# A nanobody against holo-[acyl-carrier-protein] synthase

The starting design is a 116-residue nanobody set against a largely helical face of its target, holo-[acyl-carrier-protein] synthase from Bacilli. All structures and effects described here come from computation, not experiment.

Target sequence: MIIGTGIDIVELSRIEKLMLKNERFEKKILTKTEYSKFLTLGNKRKVEYLAGRFSAKEAFVKAVGTGIGKSYSWHDIEILNDSSGKPYIKKKVNEQIHLSISHSQFYVVSQVIIERLSS

Starting nanobody: EVKLVESGGGLVQPGGSLRLSCAASGSIYGFLLMGWYRQTPGKQRDLVADISSDGLIDYGDSVKGRFTISRDNTKNTVYLQMNSLKPEDTAVYYCYGLTYELEEYWGQGTQVTVSS

Here is the predicted structure of the unmutated complex.
Amino acid sequence: MIIGTGIDIVELSRIEKLMLKNERFEKKILTKTEYSKFLTLGNKRKVEYLAGRFSAKEAFVKAVGTGIGKSYSWHDIEILNDSSGKPYIKKKVNEQIHLSISHSQFYVVSQVIIERLSS
Amino acid sequence: EVKLVESGGGLVQPGGSLRLSCAASGSIYGFLLMGWYRQTPGKQRDLVADISSDGLIDYGDSVKGRFTISRDNTKNTVYLQMNSLKPEDTAVYYCYGLTYELEEYWGQGTQVTVSS
């Protein structure tokens, strides 16, 4: 049973401006694991990665709403990649969490769907 | 409509202290980041301090050890305790807020003057 959905869209240029304006902006959003990966990326990929992680975390928070009853900080939400490179949210709740991230030249969109594992 | 309202600026002698506060008004879930920037005539706004909703803090190099930022997430309020003030700290201090929707808000600025 689907118990929550969330979607978020982010302009890449807005993320890029914030990164330039605030030297440590990415550390405010990224977990230590995510930041380590971020540092290995080329400049264009850094902006895309940060926007993707930001939008994924926003989509997750929207999907949770008041439904799970637990507050989440940005560093409580971690997006990893599986062996095929697919992004997923590291499970912190009993519910199943589905994540999809898509991007174009100018935007990143993330969608999160939360399902109850059994009824 | 979100609005940032600063208070606490003024004139103080070198070595003195001031406490700035900034309250956000309006219907919002809160800020990812709140902080303070300052600007002297002819220069760009420089980071003084910022603090995330998770409590991560950055200070500008010139204020480390003298200034302390804190925030009250329940009141959407940020504070800046400024100790050991120097003439070089004279500037207009702007409250800054970044929402989770990545919308930026600025206060109107409050003058801090450090002069004998």

Numbering runs sequentially along each chain, and swaps always refer to the nanobody. In CDR1, Leu32 rests on the target's Trp74. In CDR2, Asp50 and Asp58 form salt bridges with target Lys28, and Asp54 hydrogen-bonds to target His75. CDR3 lays Tyr100 against Trp74 and sets Leu102 among the target's Arg14, Ile15, Leu18 and Phe54. Each mutant is compared with the baseline, the best design up to that point.

## The loops around target Trp74

The mutant L32I, D54G, L56A is expected to be a weaker binder than the start. Ile32 reaches target Ile29 and Phe54 as well as Trp74, but Gly54 gives up the hydrogen bonds to His75, and Ala56 only grazes Lys28. The CDR2 losses probably outweigh the added packing, so the start remains the baseline.

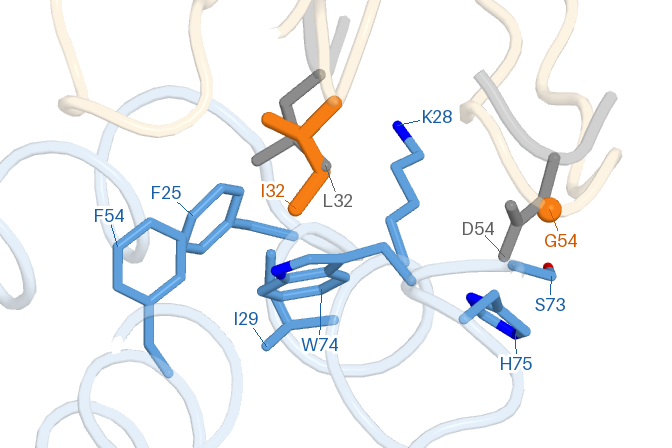
L32I and D54G near target Ile29, Phe54, Trp74 and His75, with old side chains gray, new ones orange and target residues blue. Each close-up shows one of several predicted models, with close polar atoms joined by dashes; a bond that most other predictions lack is treated as absent in the text.

With L98F, Y100S and E104L, the prediction is a far weaker binder. The old side chains covered target Leu18, Phe25 and Trp74 and made a salt bridge to Lys21. The mutant finds no reliable placement, so the damage cannot be traced to one swap.

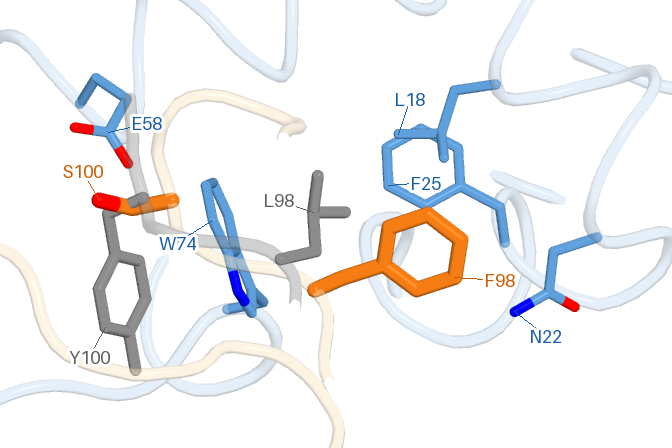
Y100S and L98F with target Leu18, Phe25 and Trp74.

D54K with Y100A is also expected to weaken binding. The nanobody shifts to a different pose, with Lys54 against target Val61 and Lys62 and Ala100 just brushing Arg14. Removing both the hydrogen bonds to His75 and the ring on Trp74 plausibly unseats it.

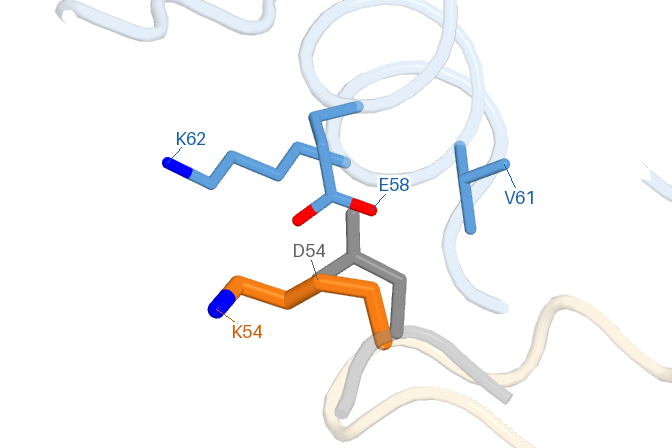
D54K near target Val61 and Lys62, with the old binder laid onto the new pose.

Together, I28L, L56I and Y100H give what is expected to be a stronger binder, and all three enter the baseline. His100 keeps tyrosine's contact with target Trp74 and adds a hydrogen bond to Glu58, a good partner for an imidazole NH. Ile56 packs against target His75, whereas Leu56 lay on Lys28, and position 28 makes no lasting contact with either side chain. The new bond is a likely contributor, though it is not tested alone.

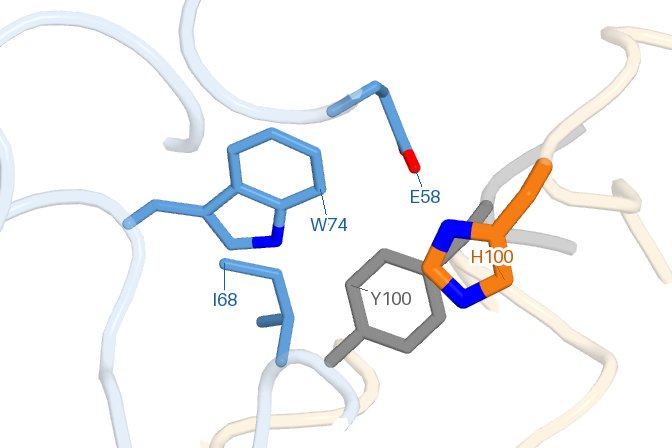
Y100H with target Glu58, Ile68 and Trp74.

## The hydrophobic patch and target Arg14

Adding L32F and E103R is expected to strengthen binding further, and both are kept. Leu32 by now touches target Phe25, Phe54 and Trp74, and the larger Phe32 also reaches Ile29. Arg103 replaces a salt bridge to target Arg14 with a pairing of like charges, so better filling of the aromatic patch is the more plausible source of the gain.

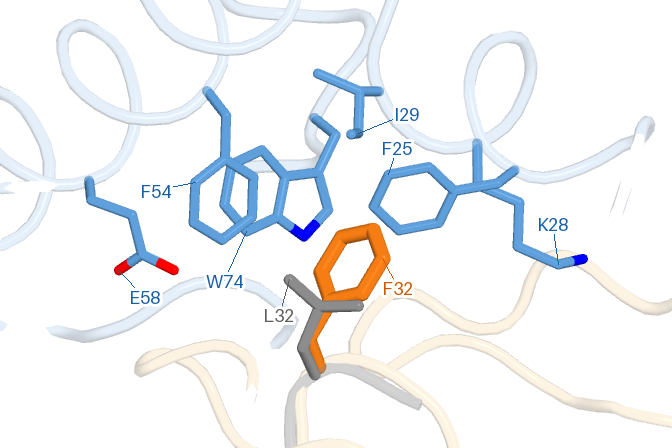
L32F among target Phe25, Ile29, Phe54 and Trp74.

## CDR2 and the edges of the site

The pair D54M and R103D makes for a weaker predicted binder. In the baseline, Asp54 hydrogen-bonds to target Ser73 and the backbone of Trp74, whereas Met54 merely leans on Trp74. Asp103 gains a salt bridge to Arg14, which apparently cannot make up for those bonds.

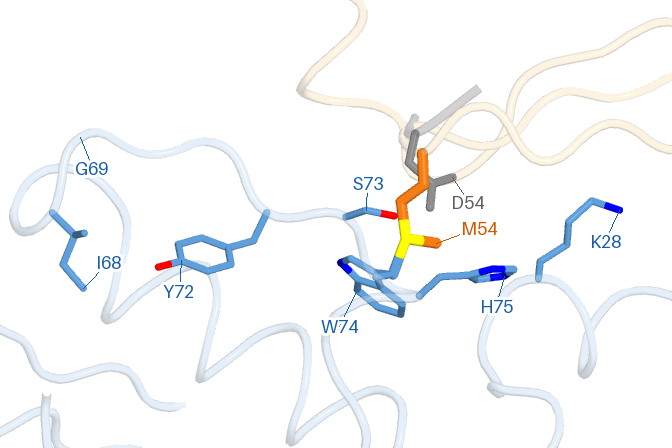
D54M beside target Ile68, Ser73 and Trp74.

D54N with Y59S is likewise expected to be a weaker binder. Asn54, similar in size to aspartate but neutral, bonds to the backbone of target Tyr72 instead of Ser73 and Trp74. Position 59 loses its backbone hydrogen bond to target Arg24, and Phe32 slips off Ile29. Either swap could be responsible.

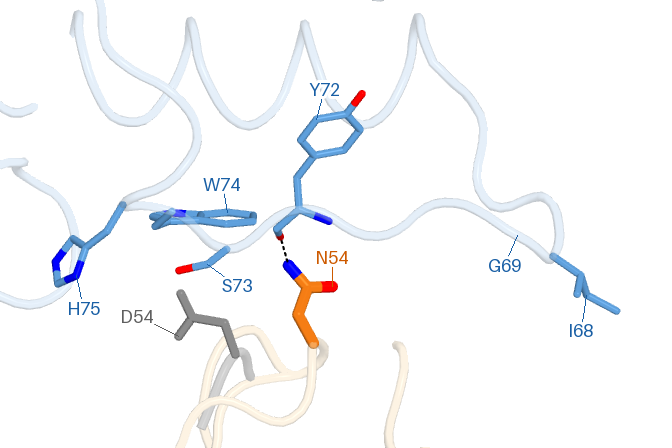
D54N beside target Tyr72, Ser73 and Trp74.

Y29G and R103E leave the expected binding essentially unchanged, and the baseline stands. Tyr29 only skimmed the target loop from Ile68 to Lys70, and Glu103 grazes Arg14 without restoring the salt bridge. Both positions seem peripheral.

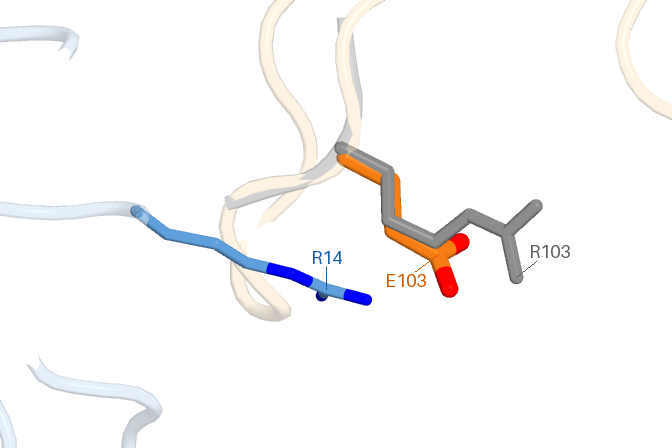
R103E next to target Arg14.

## CDR3 and the target strand

The mutant carrying I56G and L102Y is expected to be a stronger binder and becomes the baseline. Tyr102 retains leucine's contacts with target Ile15 and Phe54 and extends to the strand, packing on Val10 and hydrogen-bonding to Asp8. Its backbone also bonds to Arg14, while the nanobody's Tyr37 and Tyr96 settle against target Lys21. Gly56 gives up its contacts, which suggests that the gain comes from a ring long enough to deliver a hydroxyl to Asp8.

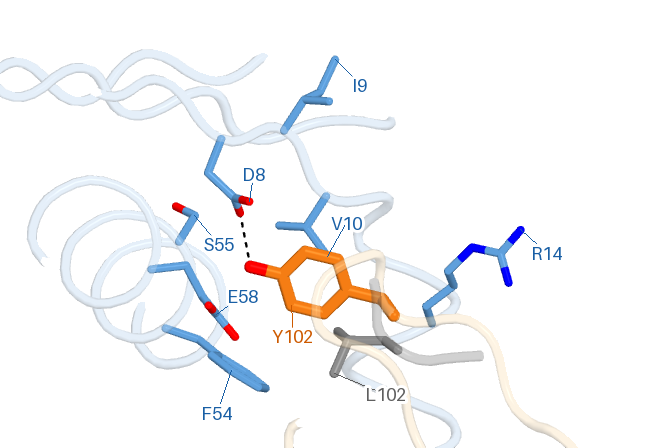
L102Y with target Asp8, Val10, Arg14 and Phe54.

After H100Y and R103I, the design is expected to be a much weaker binder. Tyr100 still lies against target Glu58 and Trp74 but lacks histidine's hydrogen bond, and Ile103 hardly meets Arg14. Phe32 also loses target Phe25 and Lys28, and the nanobody's Ser53 loses its bond to Trp74. The bulkier ring may disturb the neighboring loops.

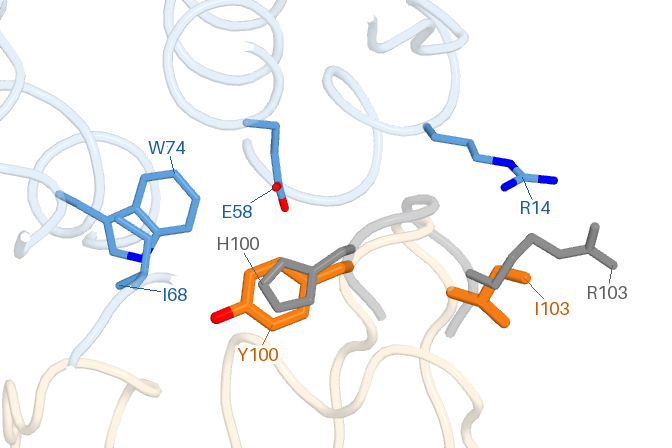
H100Y and R103I with target Arg14, Glu58 and Trp74.

## Polar and aromatic contacts across the three loops

D54L combined with H100M is predicted to bind far more weakly. No dependable pose emerges. These hydrophobic side chains are poor substitutes for the groups that bonded to target Ser73, Trp74 and Glu58, which may explain the result.

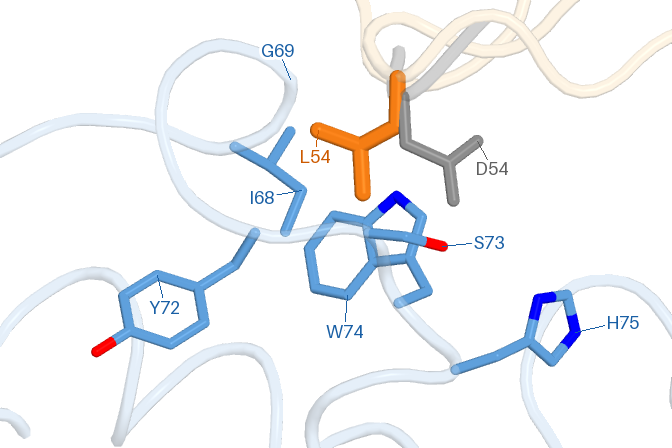
D54L near target Ser73 and Trp74, with the mutant laid onto the baseline pose.

For Y29G, D54A and Y102W, the expectation is a much weaker binder, again with an uncertain placement. Y29G was tolerated earlier, so suspicion falls on the other two. Alanine has no side-chain acceptor for target Ser73, and tryptophan lacks tyrosine's hydroxyl for Asp8.

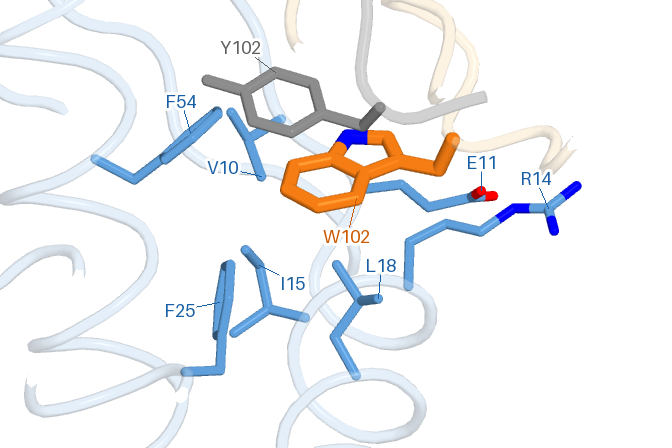
Y102W near target Val10, Arg14, Ile15 and Phe54.

Swapping in L33G and D54A sharply lowers the predicted binding strength. Leu33 had packed against target Phe25 and Lys28, next to the hydrogen bonds of Asp54. With both trimmed away, the nanobody moves to another pose, where Gly33 skims target Arg45 and Ala54 has no stable partner.

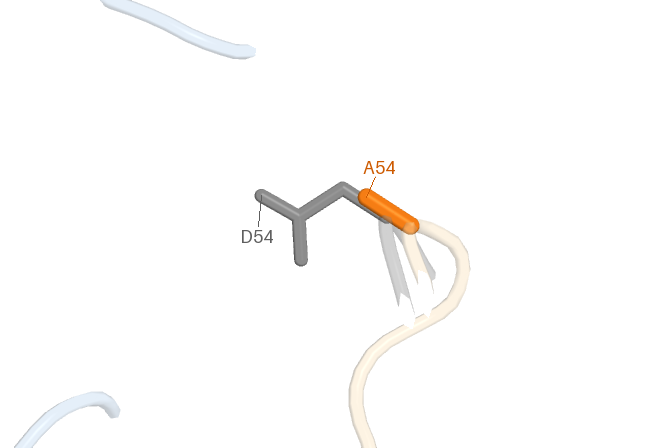
D54A, with the old binder laid onto the new pose and no target residue close enough to draw.

The D58Q, H100N mutant is expected to be a far weaker binder and has no convincing pose. Glutamine lacks the charge that paired the nanobody's Asp58 with target Arg24. Asparagine can donate a hydrogen bond, but offers no ring to rest on Trp74. Either loss may matter.

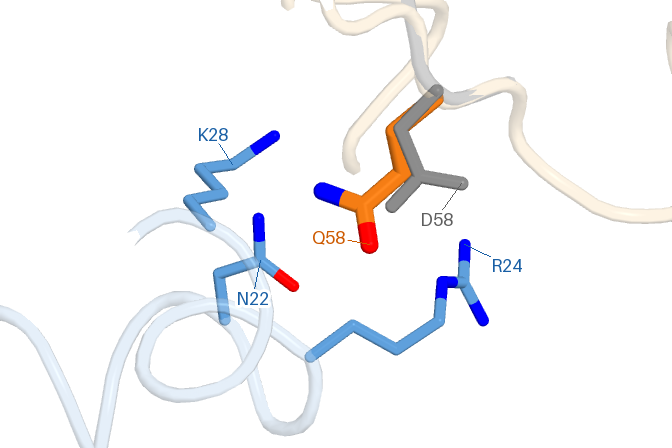
D58Q near target Arg24 and Lys28, with the mutant laid onto the baseline pose.

F32Y and D54E, both chemically conservative, yield a much weaker predicted binder that cannot be placed with confidence. Tyr32 would bring a hydroxyl into the hydrophobic patch that Phe32 filled, and Glu54 may be too long to reproduce aspartate's bonds to target Ser73 and Trp74.

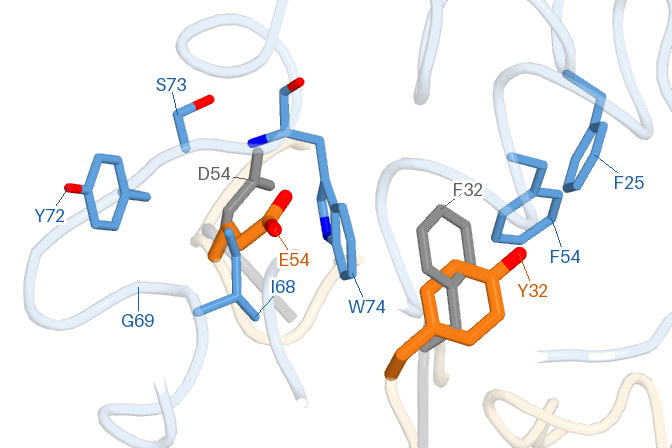
F32Y and D54E near target Phe25, Phe54, Ser73 and Trp74, with the mutant laid onto the baseline pose.

Reverting three positions with F32L, Y102L and R103E is expected to give a weaker binder. Leu32 keeps most of the patch but loses target Lys28. Leu102 regains Leu18 while giving up Asp8 and Val10, and the nanobody's Tyr37 and Tyr96 leave Lys21. Glu103 again only grazes Arg14, so the two lost rings are the likelier cause.

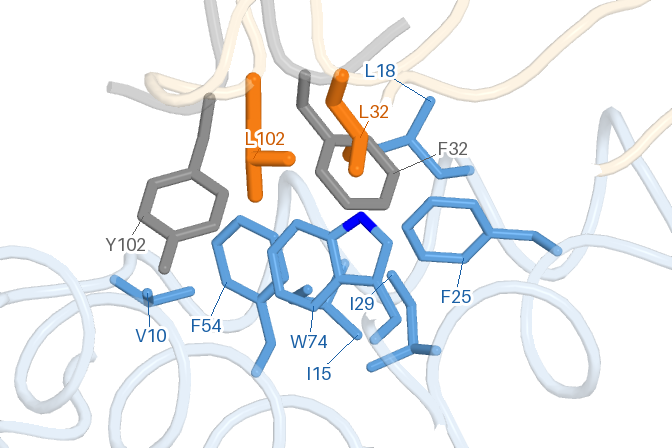
Y102L and F32L with target Val10, Ile15, Phe25, Phe54 and Trp74.

## What the surface asks of a binder

The best design carries I28L, L32F, L56G, Y100H, L102Y and E103R. Its interface is modelled with confidence, and it is expected to be a far stronger binder than the start.

Final nanobody: EVKLVESGGGLVQPGGSLRLSCAASGSLYGFFLMGWYRQTPGKQRDLVADISSDGGIDYGDSVKGRFTISRDNTKNTVYLQMNSLKPEDTAVYYCYGLTHEYREYWGQGTQVTVSS

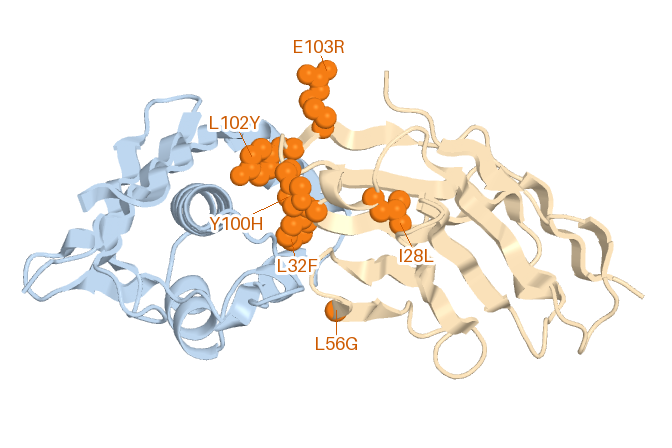
The final complex, with the target pale blue, the nanobody pale orange and side chains that differ from the start as orange spheres.

The predictions favor a hydrophobic center bordered by well-placed hydrogen bonds, although every swap was made in combination with others. Position 32 suits phenylalanine, which spans target Phe25, Ile29, Phe54 and Trp74, with the nanobody's Leu33 and Leu98 packing nearby. Position 100 suits histidine, which both rests on Trp74 and bonds to target Glu58. Position 102 suits tyrosine, which reaches Asp8 across nonpolar residues.

At position 54 the models favor a short acid facing target Ser73 and the Trp74 backbone, since every mutant that replaces aspartate is predicted to be weaker. The nanobody's Asp50, Asp58 and Glu104 complement target Lys28, Arg24 and Lys21, whereas positions 28, 29, 56 and 103 appear more forgiving. The predictions argue against trading hydrogen bonds for hydrophobic bulk, shrinking the central side chains, or assuming that a similar residue will preserve a contact.